A tyrosine on a helix, lying beside a β-strand, was the landmark of this site on ribosomal RNA large subunit methyltransferase H from Bacteroidota. The binder was a nanobody. All structures and binding effects here were computed rather than measured, and could be mistaken.

Target sequence: MKIILLLVGKTEFPWVRSGIELYEERLKHYVSYQRIEIQELKATSSLTRQQIKEREGDAIMKYLKPNDELILMDERGEEFTSERFASQIEKKSIHGTKNVVFAIGGAYGFSDDIYKRANEKISLSKMTFSHQMVRVIFLEQLYRAYTIIKGEPYHHK

Starting nanobody: QVQLVESGGGSVQAGGSLRLSCAASGKTFQILLFGWFRQAPGKEREGVAALDTVIGDTYYADSVKGRFTVSLDNAKNTVYLQMNSLKPEDTALYYCAAVNDIPFDPLDPDNYDYWGQGTQVTVSA

Structure prediction before any mutation:
């Protein structure tokens, strides 16, 4: 099974980039993983927020295969414990899912076409985080999920 | 950090062919898009071709479609620009570029973070 983290917008801050790279390096020992960053469009007099969402949605669609499982990071999504999140990831692997795509949207959210395509929506917390911070938090939770799946105590060895 | 080194430039008569190479080194696994750009004397740098490393899509300026082909050798971390049916208007300094995100316009030089030093292509009538 391959996991794809699909992000709308660049990773802007050096400390966020370092945090992402830390957990990505750990993840490579557990699962085939890739990060795809799509450039974010800015609202102008010639581009509305809705038009930006639609163009970002079209760009996201280019990286999705018909049988990929698309999971949106969305405030209205289901909240999971770390153990339940690990269980859901393991279940997809056992059932032969080839690609699981986790998407974090741009500043204006996802288009209607992306919501229609999505298989699931998840939320990390009822609290609001910046889209930059969410990238690091999600990757730490994904790493934690794999340590639970493998029964590893921790590690810091 | 990524370094790019172009090679394969030179002089050729109109109708001829050249193959440009761009060797990438450093954190090359993070590169999502390669681009080829050119700058003729007194003109702005313009997009020629680009290659998406994830889905394999290619993009071409209208002026080079059907004549130029961009390709990637992942084993060598080398991107190529095959230039056929060359015209005097193709005379320029050619640059390789790379970026770690997917822009909406792959042929816009402002969307690229890493640049080579360029290789000269001269096409005589």

Numbering runs sequentially along each chain, not by an antibody scheme. The tyrosine, target Tyr63, met Asp52, Val54 and Ile55 of the binder's CDR2. CDR3 ran alongside target residues 37 to 39, and Leu32 of CDR1 rested on target Ile36. Each candidate was made by substitution in the parent, the best binder so far.

## Candidate 1: position 32

The binder was modified through Leu32→Phe, and its predicted affinity fell sharply. Leucine had touched target Ile36, but the variant could not be placed with confidence, so crowding by the ring was only a guess.

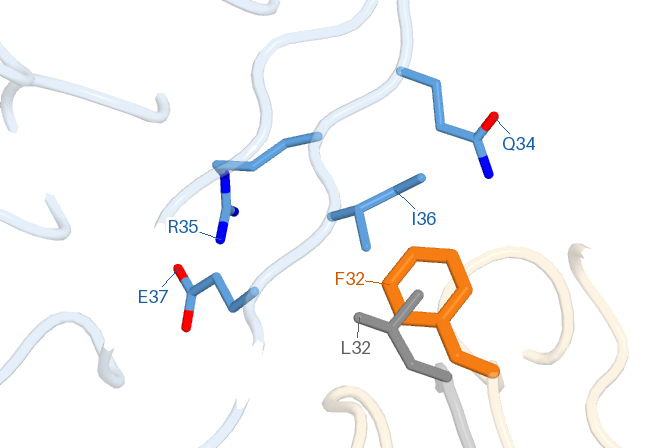
Leu32→Phe, with the old side chain gray, the new one orange, and target Gln34, Arg35, Ile36 and Glu37 blue. In every panel, a dashed line is a polar contact in that particular model; the discussion ignores those that don't recur across predictions.

## Candidate 2: position 104

Introducing Phe104→Ser in CDR3 was predicted to lower binding greatly. The ring had reached from target Ile38, Gln39 and Leu41 across to Arg55, Glu56 and Ala59 on the helix. No reliable pose emerged for the variant; a small polar side chain probably could not cover that surface.

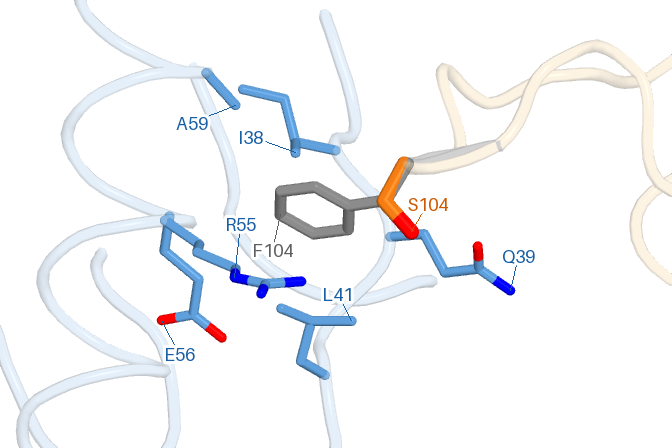
Phe104→Ser, laid onto the parent's pose, with target Ile38, Gln39, Leu41, Arg55, Glu56 and Ala59.

## Candidate 3: position 101

As a result of Asp101→Tyr in CDR3, computed affinity increased. Tyrosine kept the contacts with target Lys10 and Glu37 and added Gln39, although binder Phe104 lost touch with target Ile38 and Ala59. A broader side chain and the removal of a negative charge beside a glutamate may both have helped. This became the parent.

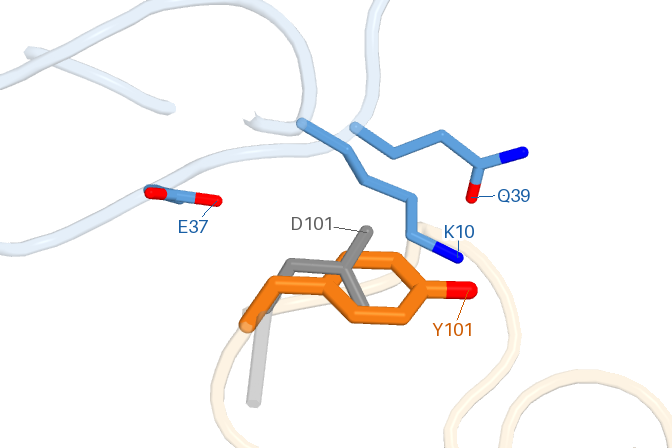
Asp101→Tyr with target Lys10, Glu37 and Gln39.

## Candidate 4: position 102

With Ile102→Tyr in CDR3, the binder was expected to grip far worse. Its backbone hydrogen bonds to target Glu37 and Gln39 survived, as did contact with Ile38 and Tyr63. New hydrogen bonds even appeared, from the tyrosine to target Lys62 and from binder Gln30 to target Glu21. The contacts did not explain the loss, though the ring may have been too bulky.

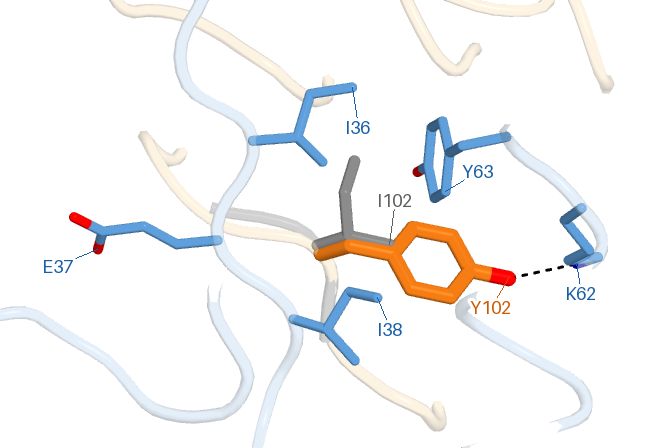
Ile102→Tyr with target Glu37, Ile38, Lys62 and Tyr63.

## Candidate 5: positions 100 and 102

After Asn100→Asp and Ile102→Ala, the modelled complex stayed about as strong as before. Position 100 lost a marginal contact with target Glu37, while alanine kept isoleucine's backbone bonds and neighbours. Binder Phe104 gained target Arg55, Glu56 and Ala59. This suggested that the backbone at 102 mattered more than a large side chain. Neither substitution was kept.

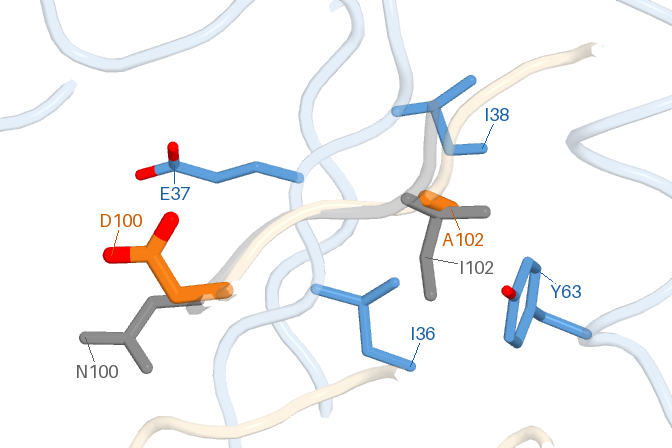
Asn100→Asp and Ile102→Ala with target Ile36, Glu37, Ile38 and Tyr63.

## Candidate 6: positions 32 and 101

The binder was altered through Leu32→Asn and Tyr101→Thr, and its predicted affinity fell. Asparagine left target Ile36 and only grazed Arg35 and Glu37. Threonine hydrogen-bonded to target Gln39 but no longer reached Lys10. Either loss could have been responsible.

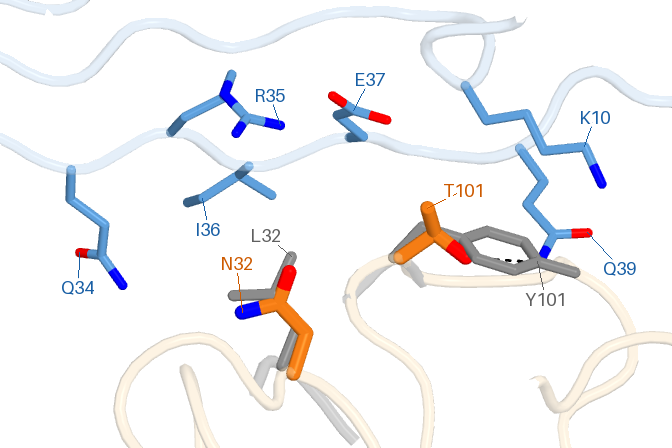
Leu32→Asn and Tyr101→Thr with target Lys10, Ile36, Glu37 and Gln39.

## Candidate 7: position 52

Introducing Asp52→Ser lowered computed binding steeply. Aspartate had lain against target Tyr63 and hydrogen-bonded to it, whereas serine scarcely reached it. A carboxylate is a good acceptor for a phenolic hydroxyl, and the shorter, neutral serine apparently could not stand in.

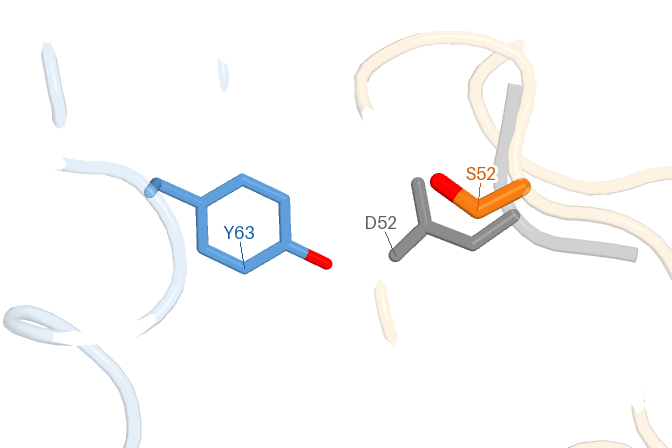
Asp52→Ser with target Tyr63.

## Candidate 8: position 32

As a result of Leu32→Ser, predicted affinity decreased. Serine made no lasting contact with the target, so the likely cost was the hydrophobic contact between leucine and target Ile36.

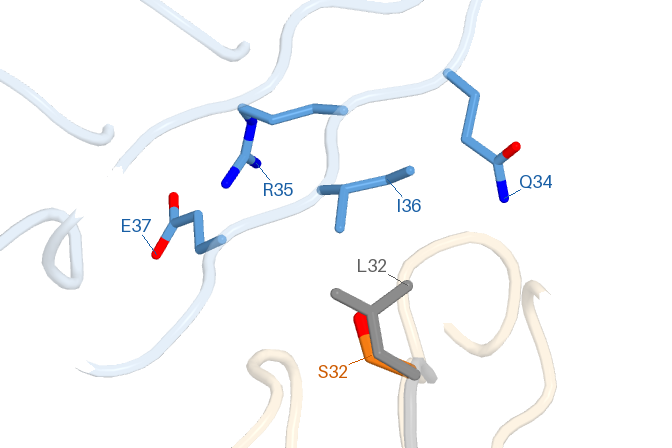
Leu32→Ser with target Gln34, Arg35, Ile36 and Glu37.

## Candidate 9: positions 54 and 101

With Val54→His and Tyr101→Phe, the modelled grip was worse. Histidine retained target Ile36 and Tyr63 and added a hydrogen bond to Gln34. Phenylalanine kept tyrosine's partners and added target Ile38. These contacts gave no clear reason for the decline.

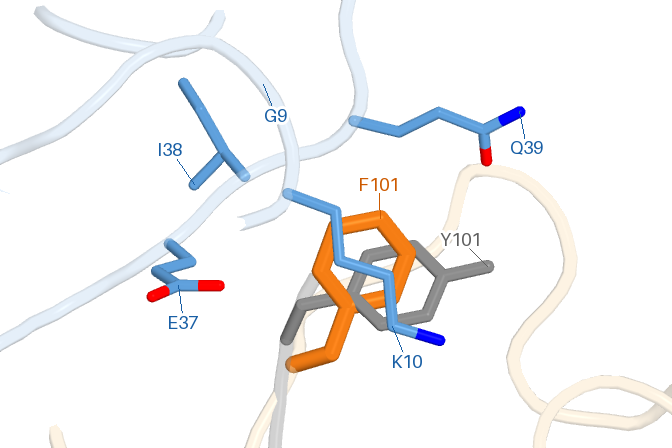
Tyr101→Phe with target Lys10, Glu37, Ile38 and Gln39.

## Candidate 10: position 32

Owing to Leu32→Phe, now in the Tyr101 parent, the complex was predicted to weaken greatly. The ring touched target Ile36 just as leucine had, and binder Phe104 gained target Ala59. No lost contact accounted for the result; perhaps the flat, rigid ring fitted less comfortably.

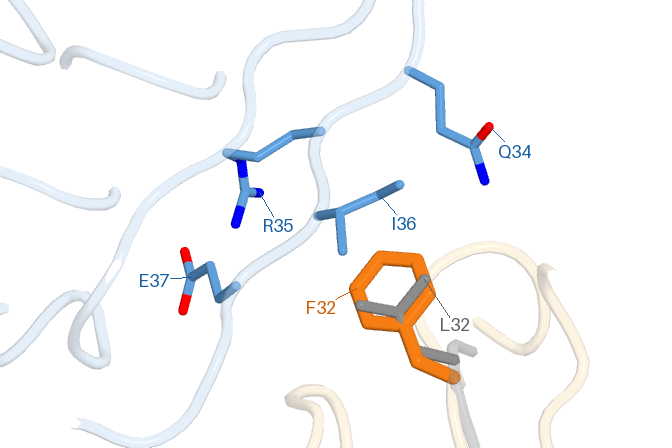
Leu32→Phe with target Gln34, Arg35, Ile36 and Glu37.

## Candidate 11: positions 102 and 104

The binder was changed through Ile102→Phe and Phe104→Leu, and its computed affinity dropped sharply. Position 102 kept its backbone bonds but lost contact with target Ile38 and Tyr63. Leucine at 104 preserved the contacts with target Gln39 and Leu41. Suspicion fell on the ring at 102, given the earlier tyrosine there, but the two effects were not separated.

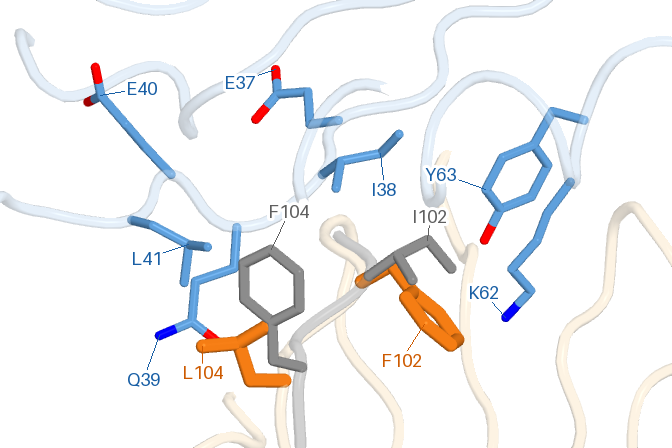
Ile102→Phe and Phe104→Leu with target Glu37, Ile38, Gln39, Leu41 and Tyr63.

## Candidate 12: positions 32 and 104

Introducing Leu32→Ile and Phe104→Tyr was expected to lower binding. Isoleucine, which branches nearer the backbone, lost target Ile36 and only brushed Gln34 and Arg35. Tyrosine kept phenylalanine's contacts and added a hydrogen bond to the backbone of target Gln39. The lost contact was a plausible cause, though the hydroxyl could also have carried a cost.

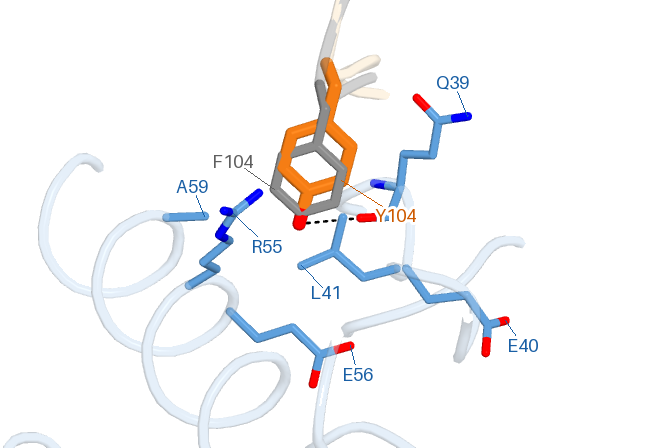
Phe104→Tyr with target Gln39, Leu41, Arg55 and Ala59.

## Candidate 13: positions 54 and 101

As a result of Val54→Asn and Tyr101→Trp, modelled affinity decreased. Asparagine stayed on target Tyr63 but traded Ile36 for a hydrogen bond to Gln34, while tryptophan reached nothing that tyrosine had not. Giving up hydrophobic contact for a polar bond may have been a poor exchange, but neither substitution was tested alone.

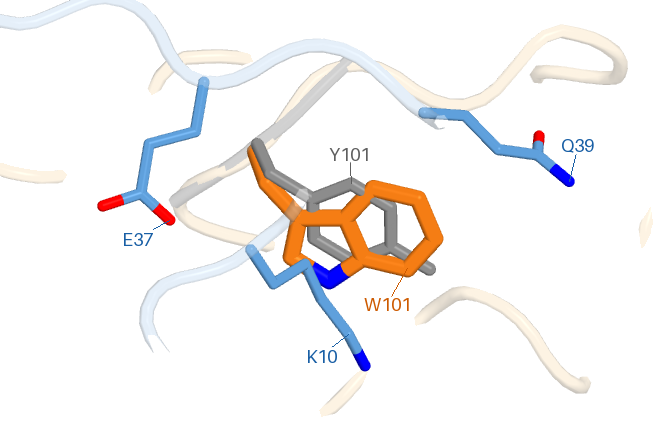
Tyr101→Trp with target Lys10, Glu37 and Gln39.

## Candidate 14: positions 59 and 101

With Tyr59→Thr in CDR2 and Tyr101→His, the binder was predicted to grip far worse. Threonine lost a faint contact with target Lys62, and histidine kept target Lys10, Glu37 and Gln39. Such small changes left the size of the drop unexplained.

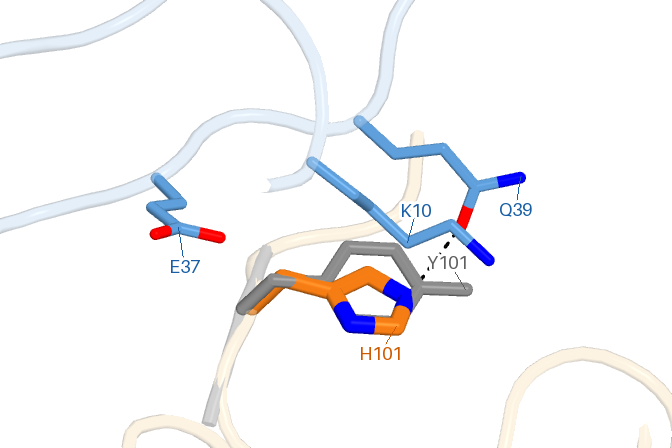
Tyr101→His with target Lys10, Glu37 and Gln39.

## Candidate 15: position 54

Owing to Val54→His alone, the computed complex weakened greatly. Histidine again hydrogen-bonded to target Gln34 and remained against Ile36 and Tyr63, a patch that probably preferred compact, nonpolar valine. Histidine was thus the likelier liability in candidate 9, where the decline had been milder.

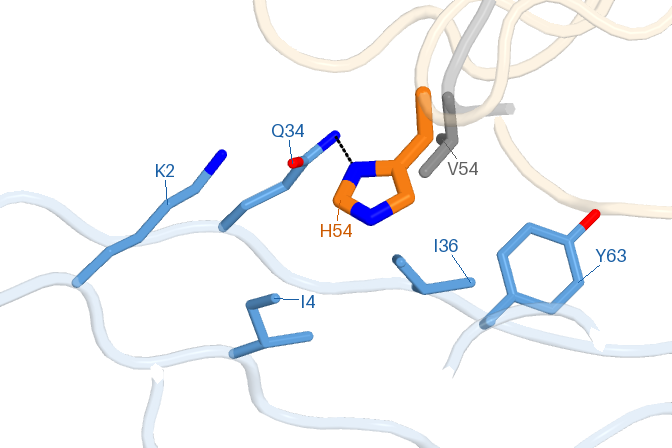
Val54→His with target Gln34, Ile36 and Tyr63.

## Candidate 16: positions 99 and 103

CDR3 was modified through Val99→Thr and Pro103→Val, and predicted affinity rose. Position 99 had no persistent target contact before or after. Valine settled against target Gln39, which proline had only skimmed, and binder Phe104 regained target Ala59. Removing proline's backbone constraint may have let the loop seat better, though threonine could have contributed indirectly. Both substitutions were kept.

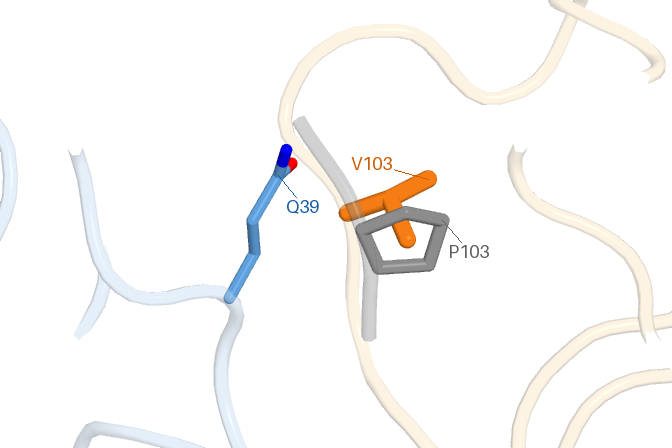
Pro103→Val with target Gln39.

## The design and its site

Candidate 16 was the best overall. It carried Val99→Thr, Asp101→Tyr and Pro103→Val, and was predicted to bind far better than the starting nanobody.

Final sequence: QVQLVESGGGSVQAGGSLRLSCAASGKTFQILLFGWFRQAPGKEREGVAALDTVIGDTYYADSVKGRFTVSLDNAKNTVYLQMNSLKPEDTALYYCAATNYIVFDPLDPDNYDYWGQGTQVTVSA

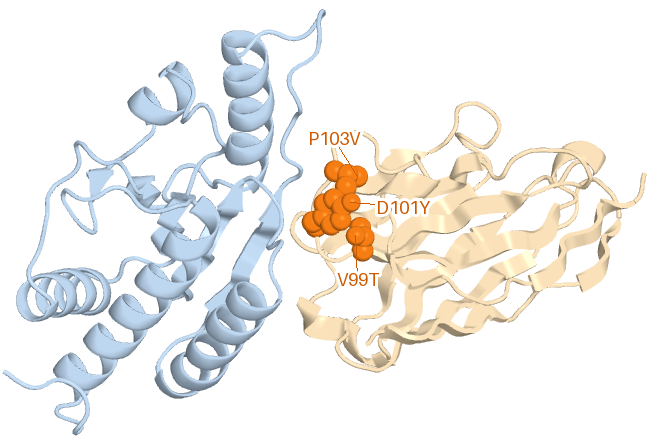
The final complex, target pale blue and binder pale orange, with side chains that differ from the start as orange spheres.

The predictions favored a CDR3 held by backbone hydrogen bonds, from position 102 to target Glu37 and Gln39 and from 104 to target Gln39. Position 102 suited an aliphatic side chain: isoleucine, or alanine when accompanied by Asp100. Phenylalanine at 104 bridged target Leu41 and the helix at Arg55 and Ala59. Tyrosine was preferred to aspartate at 101, beside target Lys10 and Glu37, and binder Val103 was favored together with Thr99.

Outside CDR3, the predictions favored binder Asp52 as the hydrogen-bond partner of target Tyr63, with nonpolar Val54 and Leu32 covering target Ile36. In the final model, target Lys62 also lay against binder Ile55, formed a salt bridge with binder Asp57 and hydrogen-bonded to binder Tyr59, though none of these was probed alone.

The substitutions to avoid were aromatic rings at 32 or 102, polar side chains at 32 or 54, and serine at 52 or 104. On this surface, an extra side-chain hydrogen bond was a poor guide to predicted affinity, and shape appeared to matter more.